# Mutants of a nanobody designed against a cupin domain-containing protein

The target is a cupin domain-containing protein from unclassified Candidatus Rokubacteria.

Target sequence (possibly one domain of the protein): MKIRIRDHVAYLPDKLAKVALATTPRAQLDLYCVAPGQAQKPHTHADQDKVYVVLEGEGRVSLGAAEERLQAGEAVVAPAGTAHGLVNDGPAPLLVLVVVVPPPPHA

Starting nanobody, numbered sequentially along the chain: EVQLQASGGGLVQAGGSLRLSCAASGSFRYVGAWAWYRQSPGKERELVAKSAYGITKYADSVKGRFTISNDAAKNTVDLQMNSLKPEDTAVYYCNAAVLYKRGGRTVAEDVWGQGTQVTVSS

All structures and binding outcomes described here are computational predictions, and none has been measured.

## Y30S and A52F

Together, Y30S and A52F are predicted to diminish binding sharply relative to the starting design, which remains the current lead. Tyr30 in CDR1 rests against target Leu12 and Pro13, and Ala52 in CDR2 against target Tyr11. The mutant cannot be placed reliably on the target. Serine may offer too little surface, or phenylalanine too much bulk.

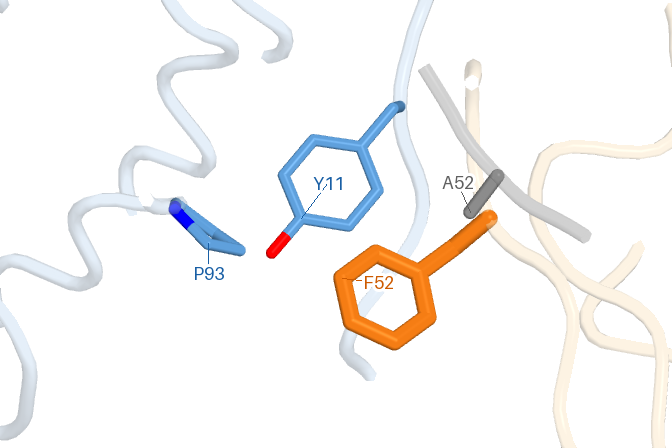
A52F near target Tyr11 and Pro93, with the old side chain gray, the new one orange and target residues blue. In every panel, a dashed line is a polar contact in that particular model; the text counts only contacts that most of the models share.

## L99I and A108V

The CDR3 pair L99I and A108V is also predicted to diminish binding greatly. In the lead, Leu99 meets target Ala10 and Leu12, while Ala108 touches target His8 and Val19 and hydrogen-bonds to His8 through its backbone. The mutant has no dependable bound model. Both new side chains branch next to the backbone, which could crowd these sites, but their effects cannot be separated.

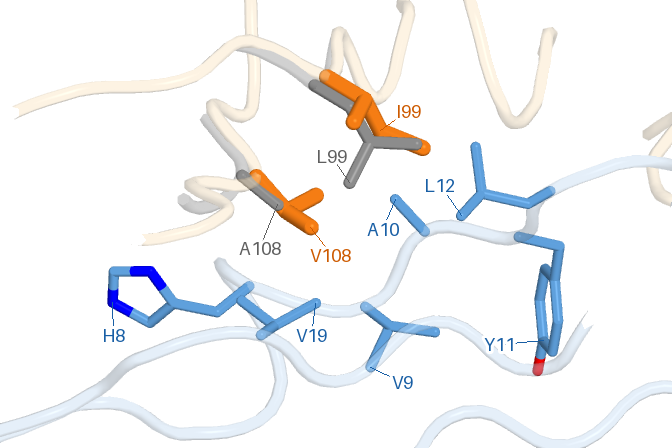
L99I and A108V laid onto the lead's pose, near target His8, Ala10, Leu12 and Val19.

## Y53F and R105Y

A large loss of binding is predicted for Y53F with R105Y. Tyr53 in CDR2 contacts target Tyr11, Ala35, Pro36 and Pro93. Arg105 in CDR3 lies against target Ala20 and forms a salt bridge with target Asp30. The mutant's position is unresolved. Losing the charge pair is a plausible cause, although removal of the Tyr53 hydroxyl may also contribute.

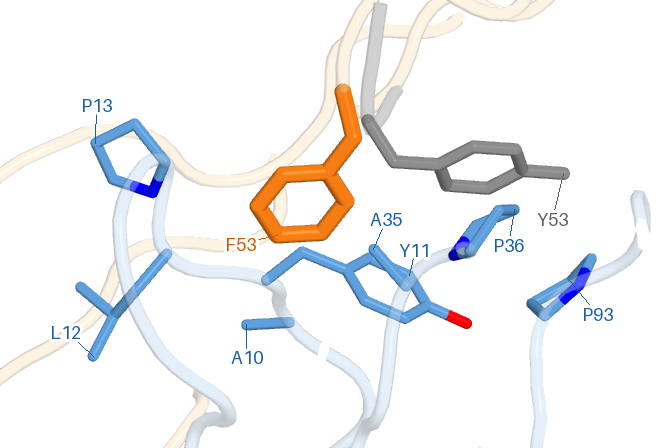
Y53F overlaid on the lead's pose, near target Tyr11, Ala35, Pro36 and Pro93.

## T106I

T106I is predicted to diminish binding and is set aside. Thr106 in CDR3 makes a backbone-to-backbone hydrogen bond with Ala20 on a target strand. Isoleucine retains the backbone groups and threonine's branched shape, yet yields no trustworthy complex. The original contact does not explain this loss.

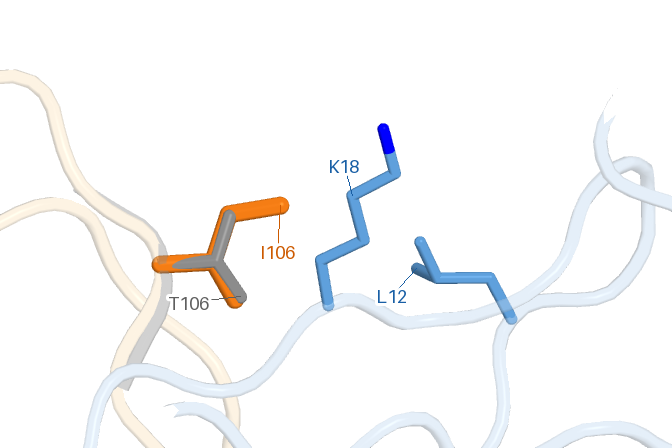
T106I beside target Leu12 and Lys18.

## G32P

Modelled binding drops steeply with G32P. The backbone of Gly32 in CDR1 hydrogen-bonds to that of target Tyr11, whereas the mutant finds no convincing placement. Proline adds bulk, restricts backbone angles and lacks an amide hydrogen, any of which could disturb such a close approach between the chains.

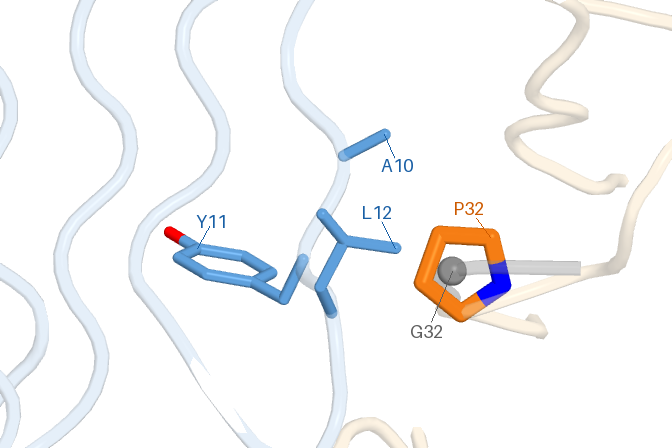
G32P superposed on the lead's pose, near target Ala10, Tyr11 and Leu12.

## Y30R and D110N

Y30R with D110N leaves predicted binding essentially unchanged, so the starting design stays in the lead. Arg30 keeps the contacts of Tyr30 with target Leu12 and Pro13, suggesting that a long aliphatic stem can stand in for the ring. In CDR3, Asn110 replaces the like-charge approach of Asp110 to target Asp7 with a hydrogen bond to that residue's backbone. Nanobody Ile55 also reaches target Pro36. These apparently helpful changes bring no net gain.

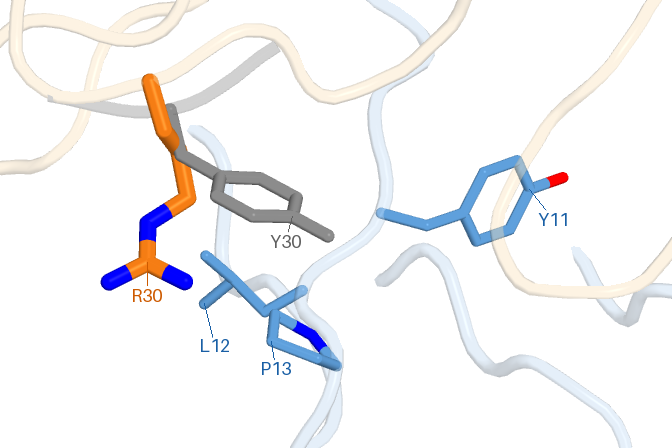
Y30R beside target Tyr11, Leu12 and Pro13.

## L99V and A108Q

Combining L99V and A108Q is predicted to diminish binding severely, and no reliable complex emerges. Valine may be too short to cover target Ala10 and Leu12 as Leu99 does. Glutamine puts a longer, polar side chain where Ala108 fits against target His8 and Val19. Either could be responsible.

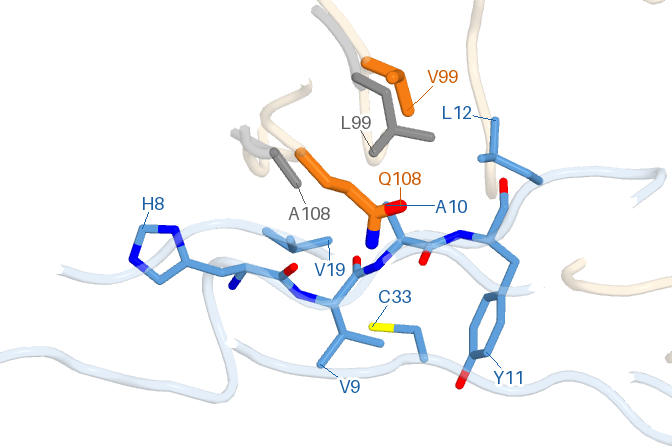
L99V and A108Q laid onto the lead's pose, near target His8, Ala10, Leu12 and Val19.

## A108Q

On its own, A108Q is still predicted to diminish binding greatly, again without a credible placement. Glutamine is therefore sufficient for a loss like that of the preceding mutant, leaving the effect of L99V unknown. The space beside target His8 and Val19 probably suits a small side chain.

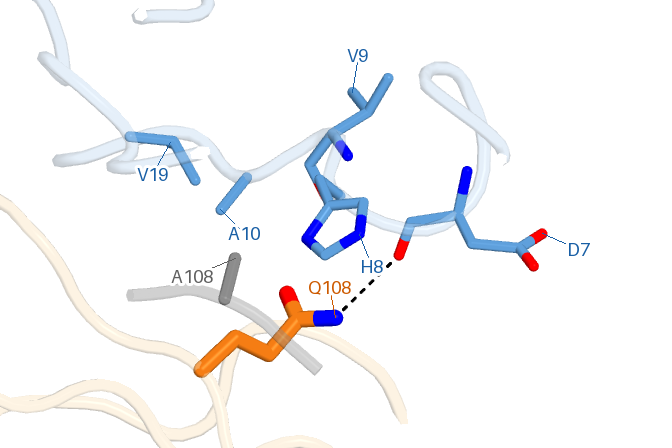
A108Q near target Asp7, His8, Ala10 and Val19.

## T106Y

T106Y is predicted to boost binding, and this mutant becomes the current lead. Tyr106 keeps the backbone hydrogen bond to target Ala20, adds backbone pairing with target Lys18 and lays its side chain against target Leu12. The long, flat ring plausibly reaches a hydrophobic surface that threonine and isoleucine cover poorly.

Other contacts shift as well. Nanobody Tyr53 gains target Leu12 and Pro13 while leaving Pro93, and nanobody Ile55 meets target Tyr11. Nanobody Ala108 loses its hydrogen bond to target His8 and its contact with Val19.

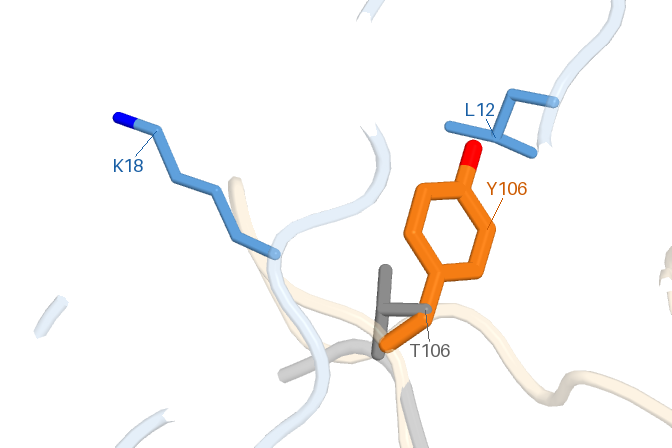
T106Y beside target Leu12 and Lys18.

## L99R and V107G

Against the new lead, L99R with V107G is predicted to diminish binding sharply. Leu99 covers target Ala10 and Leu12, while Val107 in CDR3 only grazes target Ala20. The mutant cannot be positioned with confidence. Arginine brings a charge to a nonpolar patch, and glycine may loosen the chain next to the backbone pairing of Tyr106. Neither effect is isolated.

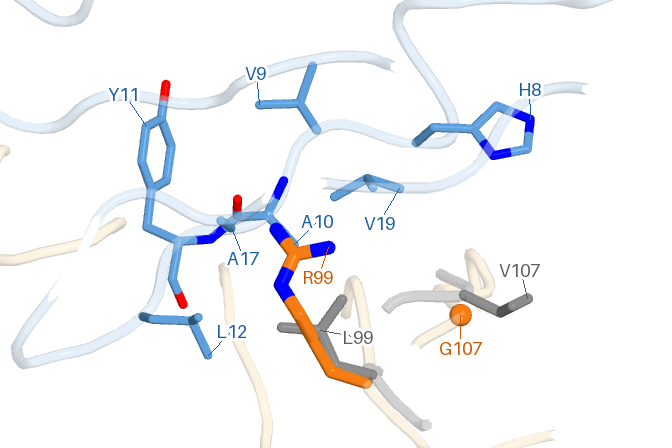
L99R and V107G overlaid on the lead's pose, near target Ala10, Leu12, Ala17 and Val19.

## R105P

R105P causes a large fall in predicted binding. In the current lead, Arg105 lies across target Ala20, Gln28 and Asp30, hydrogen-bonding to Gln28 and forming a salt bridge with Asp30. Proline can supply neither side-chain interaction, which probably contributes to the loss, though the mutant's bound arrangement is uncertain.

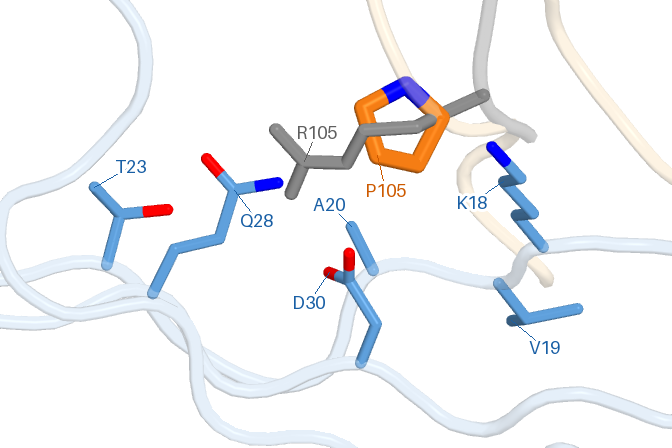
R105P near target Lys18, Ala20, Gln28 and Asp30.

## A97V

Predicted binding improves with A97V, which joins T106Y in the current lead. Ala97 in CDR3 merely brushes target Val9 and Ala10 in the previous lead, whereas Val97 sits firmly against Ala10. The added methyl groups appear to fill a small gap beside this nonpolar part of the target loop.

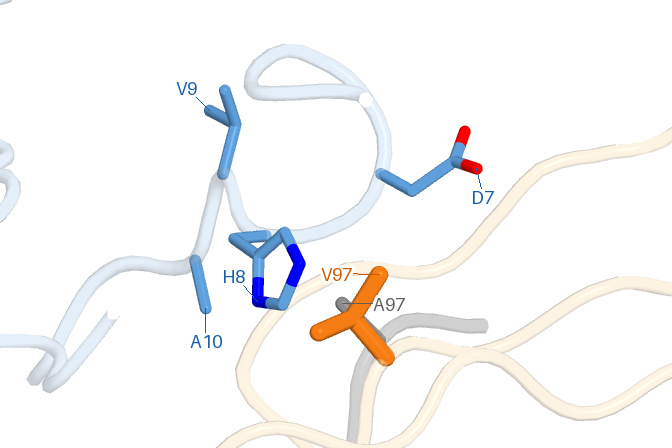
A97V near target His8, Val9 and Ala10.

## G32V

G32V is predicted to diminish binding heavily and gives no well-defined complex. Unlike proline, valine keeps its amide hydrogen, so the loss of that hydrogen cannot account for both results. More likely, the backbone bond to target Tyr11 depends on the small size or conformational freedom of Gly32.

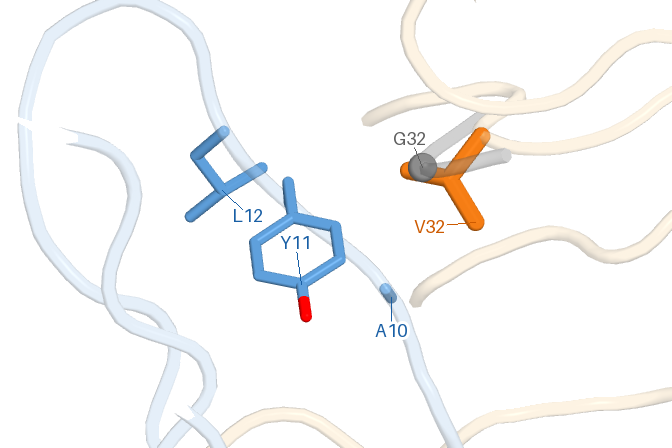
G32V beside target Ala10, Tyr11 and Leu12.

## A108V

As a single mutation, A108V is predicted to diminish binding greatly. Ala108 touches target His8, and Val108 extends this contact to target Val19. Nanobody Tyr30 gains target Pro13, while nanobody Asp110 loses its contact with target Asp7 and the associated like-charge approach. These changes do not explain the loss, although the result agrees with A108Q in suggesting little tolerance for extra bulk.

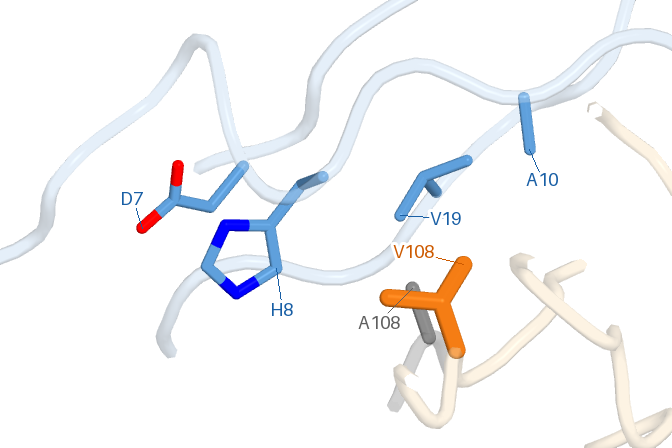
A108V near target Asp7, His8, Ala10 and Val19.

## A52W

With A52W, binding is predicted to diminish. Trp52 touches target Tyr11 just as Ala52 does, gaining no new partner. Meanwhile nanobody Tyr53 loses target Leu12, and nanobody Ile55 loses target Tyr11. The bulky indole seems to displace its CDR2 neighbours, an interpretation also compatible with the earlier mutant containing A52F.

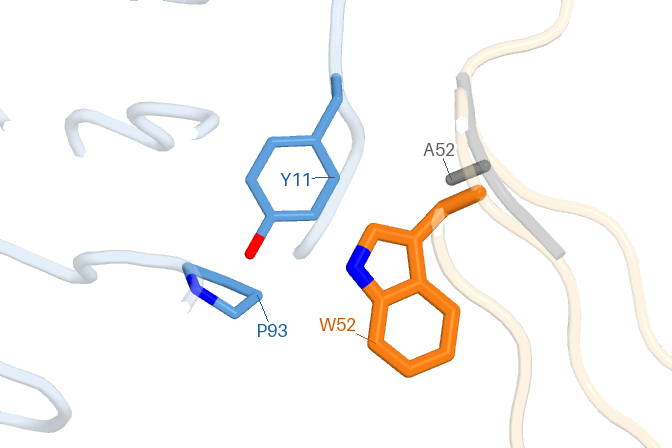
A52W near target Tyr11 and Pro93.

## Y53W and R105K

Y53W with R105K is expected to diminish binding substantially, and its placement is unreliable. Tryptophan may fit poorly where Tyr53 meets target Leu12 and Pro13. Lysine preserves the charge of Arg105 but lacks its reach and flat guanidinium group, which may matter at target Gln28 and Asp30. The loss cannot be assigned to either mutation alone.

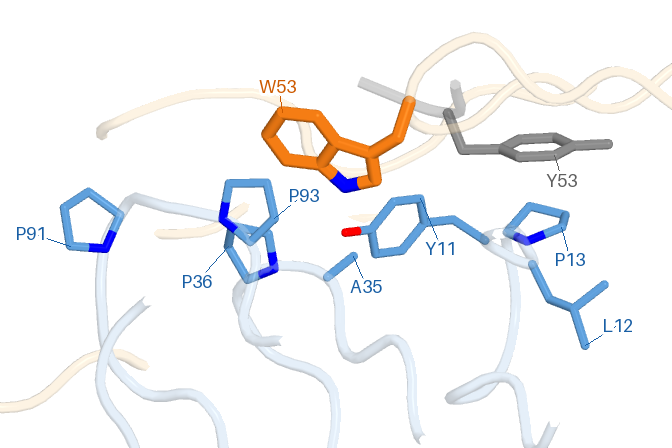
Y53W near target Tyr11, Leu12, Pro13, Ala35 and Pro36.

## G32P in the A97V/T106Y background

Introduced into the current lead, G32P is again predicted to diminish binding sharply. No dependable model shows what becomes of the backbone bond between Gly32 and target Tyr11. The gains in CDR3 do not appear to compensate for proline in CDR1.

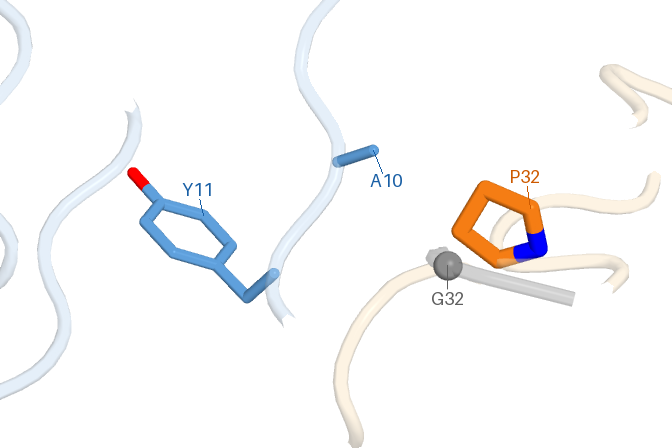
G32P beside target Ala10 and Tyr11.

## R105P and A108P

The double mutant R105P/A108P is predicted to diminish binding. Pro105 contacts target Lys18, Ala20 and Asp30, but the salt bridge and the Gln28 contact of Arg105 are gone. Pro108 keeps target His8 and adds Val19. Elsewhere in the nanobody, Tyr53 gains target Ala35, Val97 gains target His8, and Asp110 loses contact with target Asp7.

The added contacts seemingly fail to replace the charge pair. The drop is milder than with R105P alone, but the leads differ, so Pro108 cannot be credited.

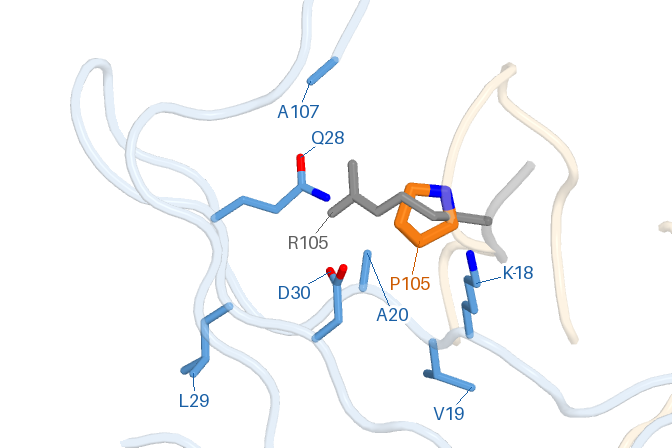
R105P near target Lys18, Ala20, Gln28 and Asp30.

## Y53K and G104D

Y53K with G104D is predicted to boost binding, and both mutations enter the current lead. Lys53 retains the contacts of Tyr53 with target Leu12 and Pro13, adds target Ala35 and hydrogen-bonds to the Pro13 backbone. In CDR3, Gly104 scarcely reaches target Lys18, whereas Asp104 forms a salt bridge with it. Nanobody Tyr30 gains target Pro13, and nanobody Ile55 loses target Tyr11. Each mutation supplies a complementary polar interaction, so either or both could underlie the gain.

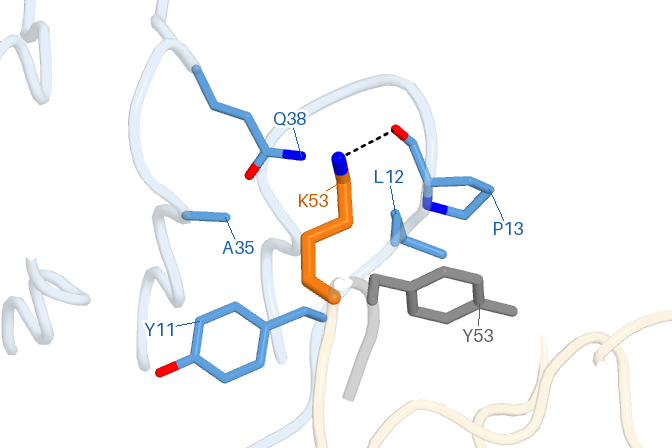
Y53K near target Leu12, Pro13, Ala35 and Gln38.

## Final design

The best design overall carries Y53K, A97V, G104D and T106Y. It is predicted to bind far more strongly than the starting nanobody, and its interface is modelled with confidence.

Final sequence: EVQLQASGGGLVQAGGSLRLSCAASGSFRYVGAWAWYRQSPGKERELVAKSAKGITKYADSVKGRFTISNDAAKNTVDLQMNSLKPEDTAVYYCNAVVLYKRGDRYVAEDVWGQGTQVTVSS

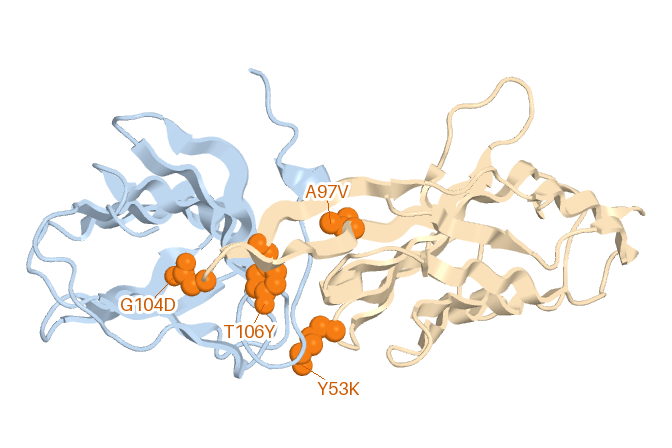
The final complex, with the target pale blue, the nanobody pale orange and side chains that differ from the start shown as orange spheres.

## What the predictions favor against this target

Along the target loop from Ala10 to Pro13, the predictions favor close backbone pairing surrounded by nonpolar contact. Nanobody Gly32 pairs with target Tyr11, while nanobody Val97 and Leu99 cover target Ala10. Leu99 also meets target Leu12, although its replacements are tested only in pairs. Position 30 of the nanobody appears to accept a ring or a long stem against target Leu12 and Pro13. Nanobody Ile55 extends the interface to target Pro36 and Pro93.

At the target strand bearing Lys18 and Ala20, the preferred partner is nanobody Tyr106, which combines backbone pairing with a ring that reaches target Leu12. Beside it, nanobody Arg105 supplies a positive charge for target Asp30. An acidic Asp104 facing target Lys18 and a long, hydrogen-bonding Lys53 at target Pro13 are favored as a pair.

The predictions argue against proline or valine at nanobody position 32, isoleucine at 106 and replacement of Arg105, with proline the only substitution there tested alone. They also favor keeping the small alanines at nanobody positions 52 and 108, against target Tyr11 and His8 respectively. Like charges remain between nanobody Asp110 and target Asp7, and between nanobody Lys101 and target Lys15, but no mutant shows that removing them improves predicted binding.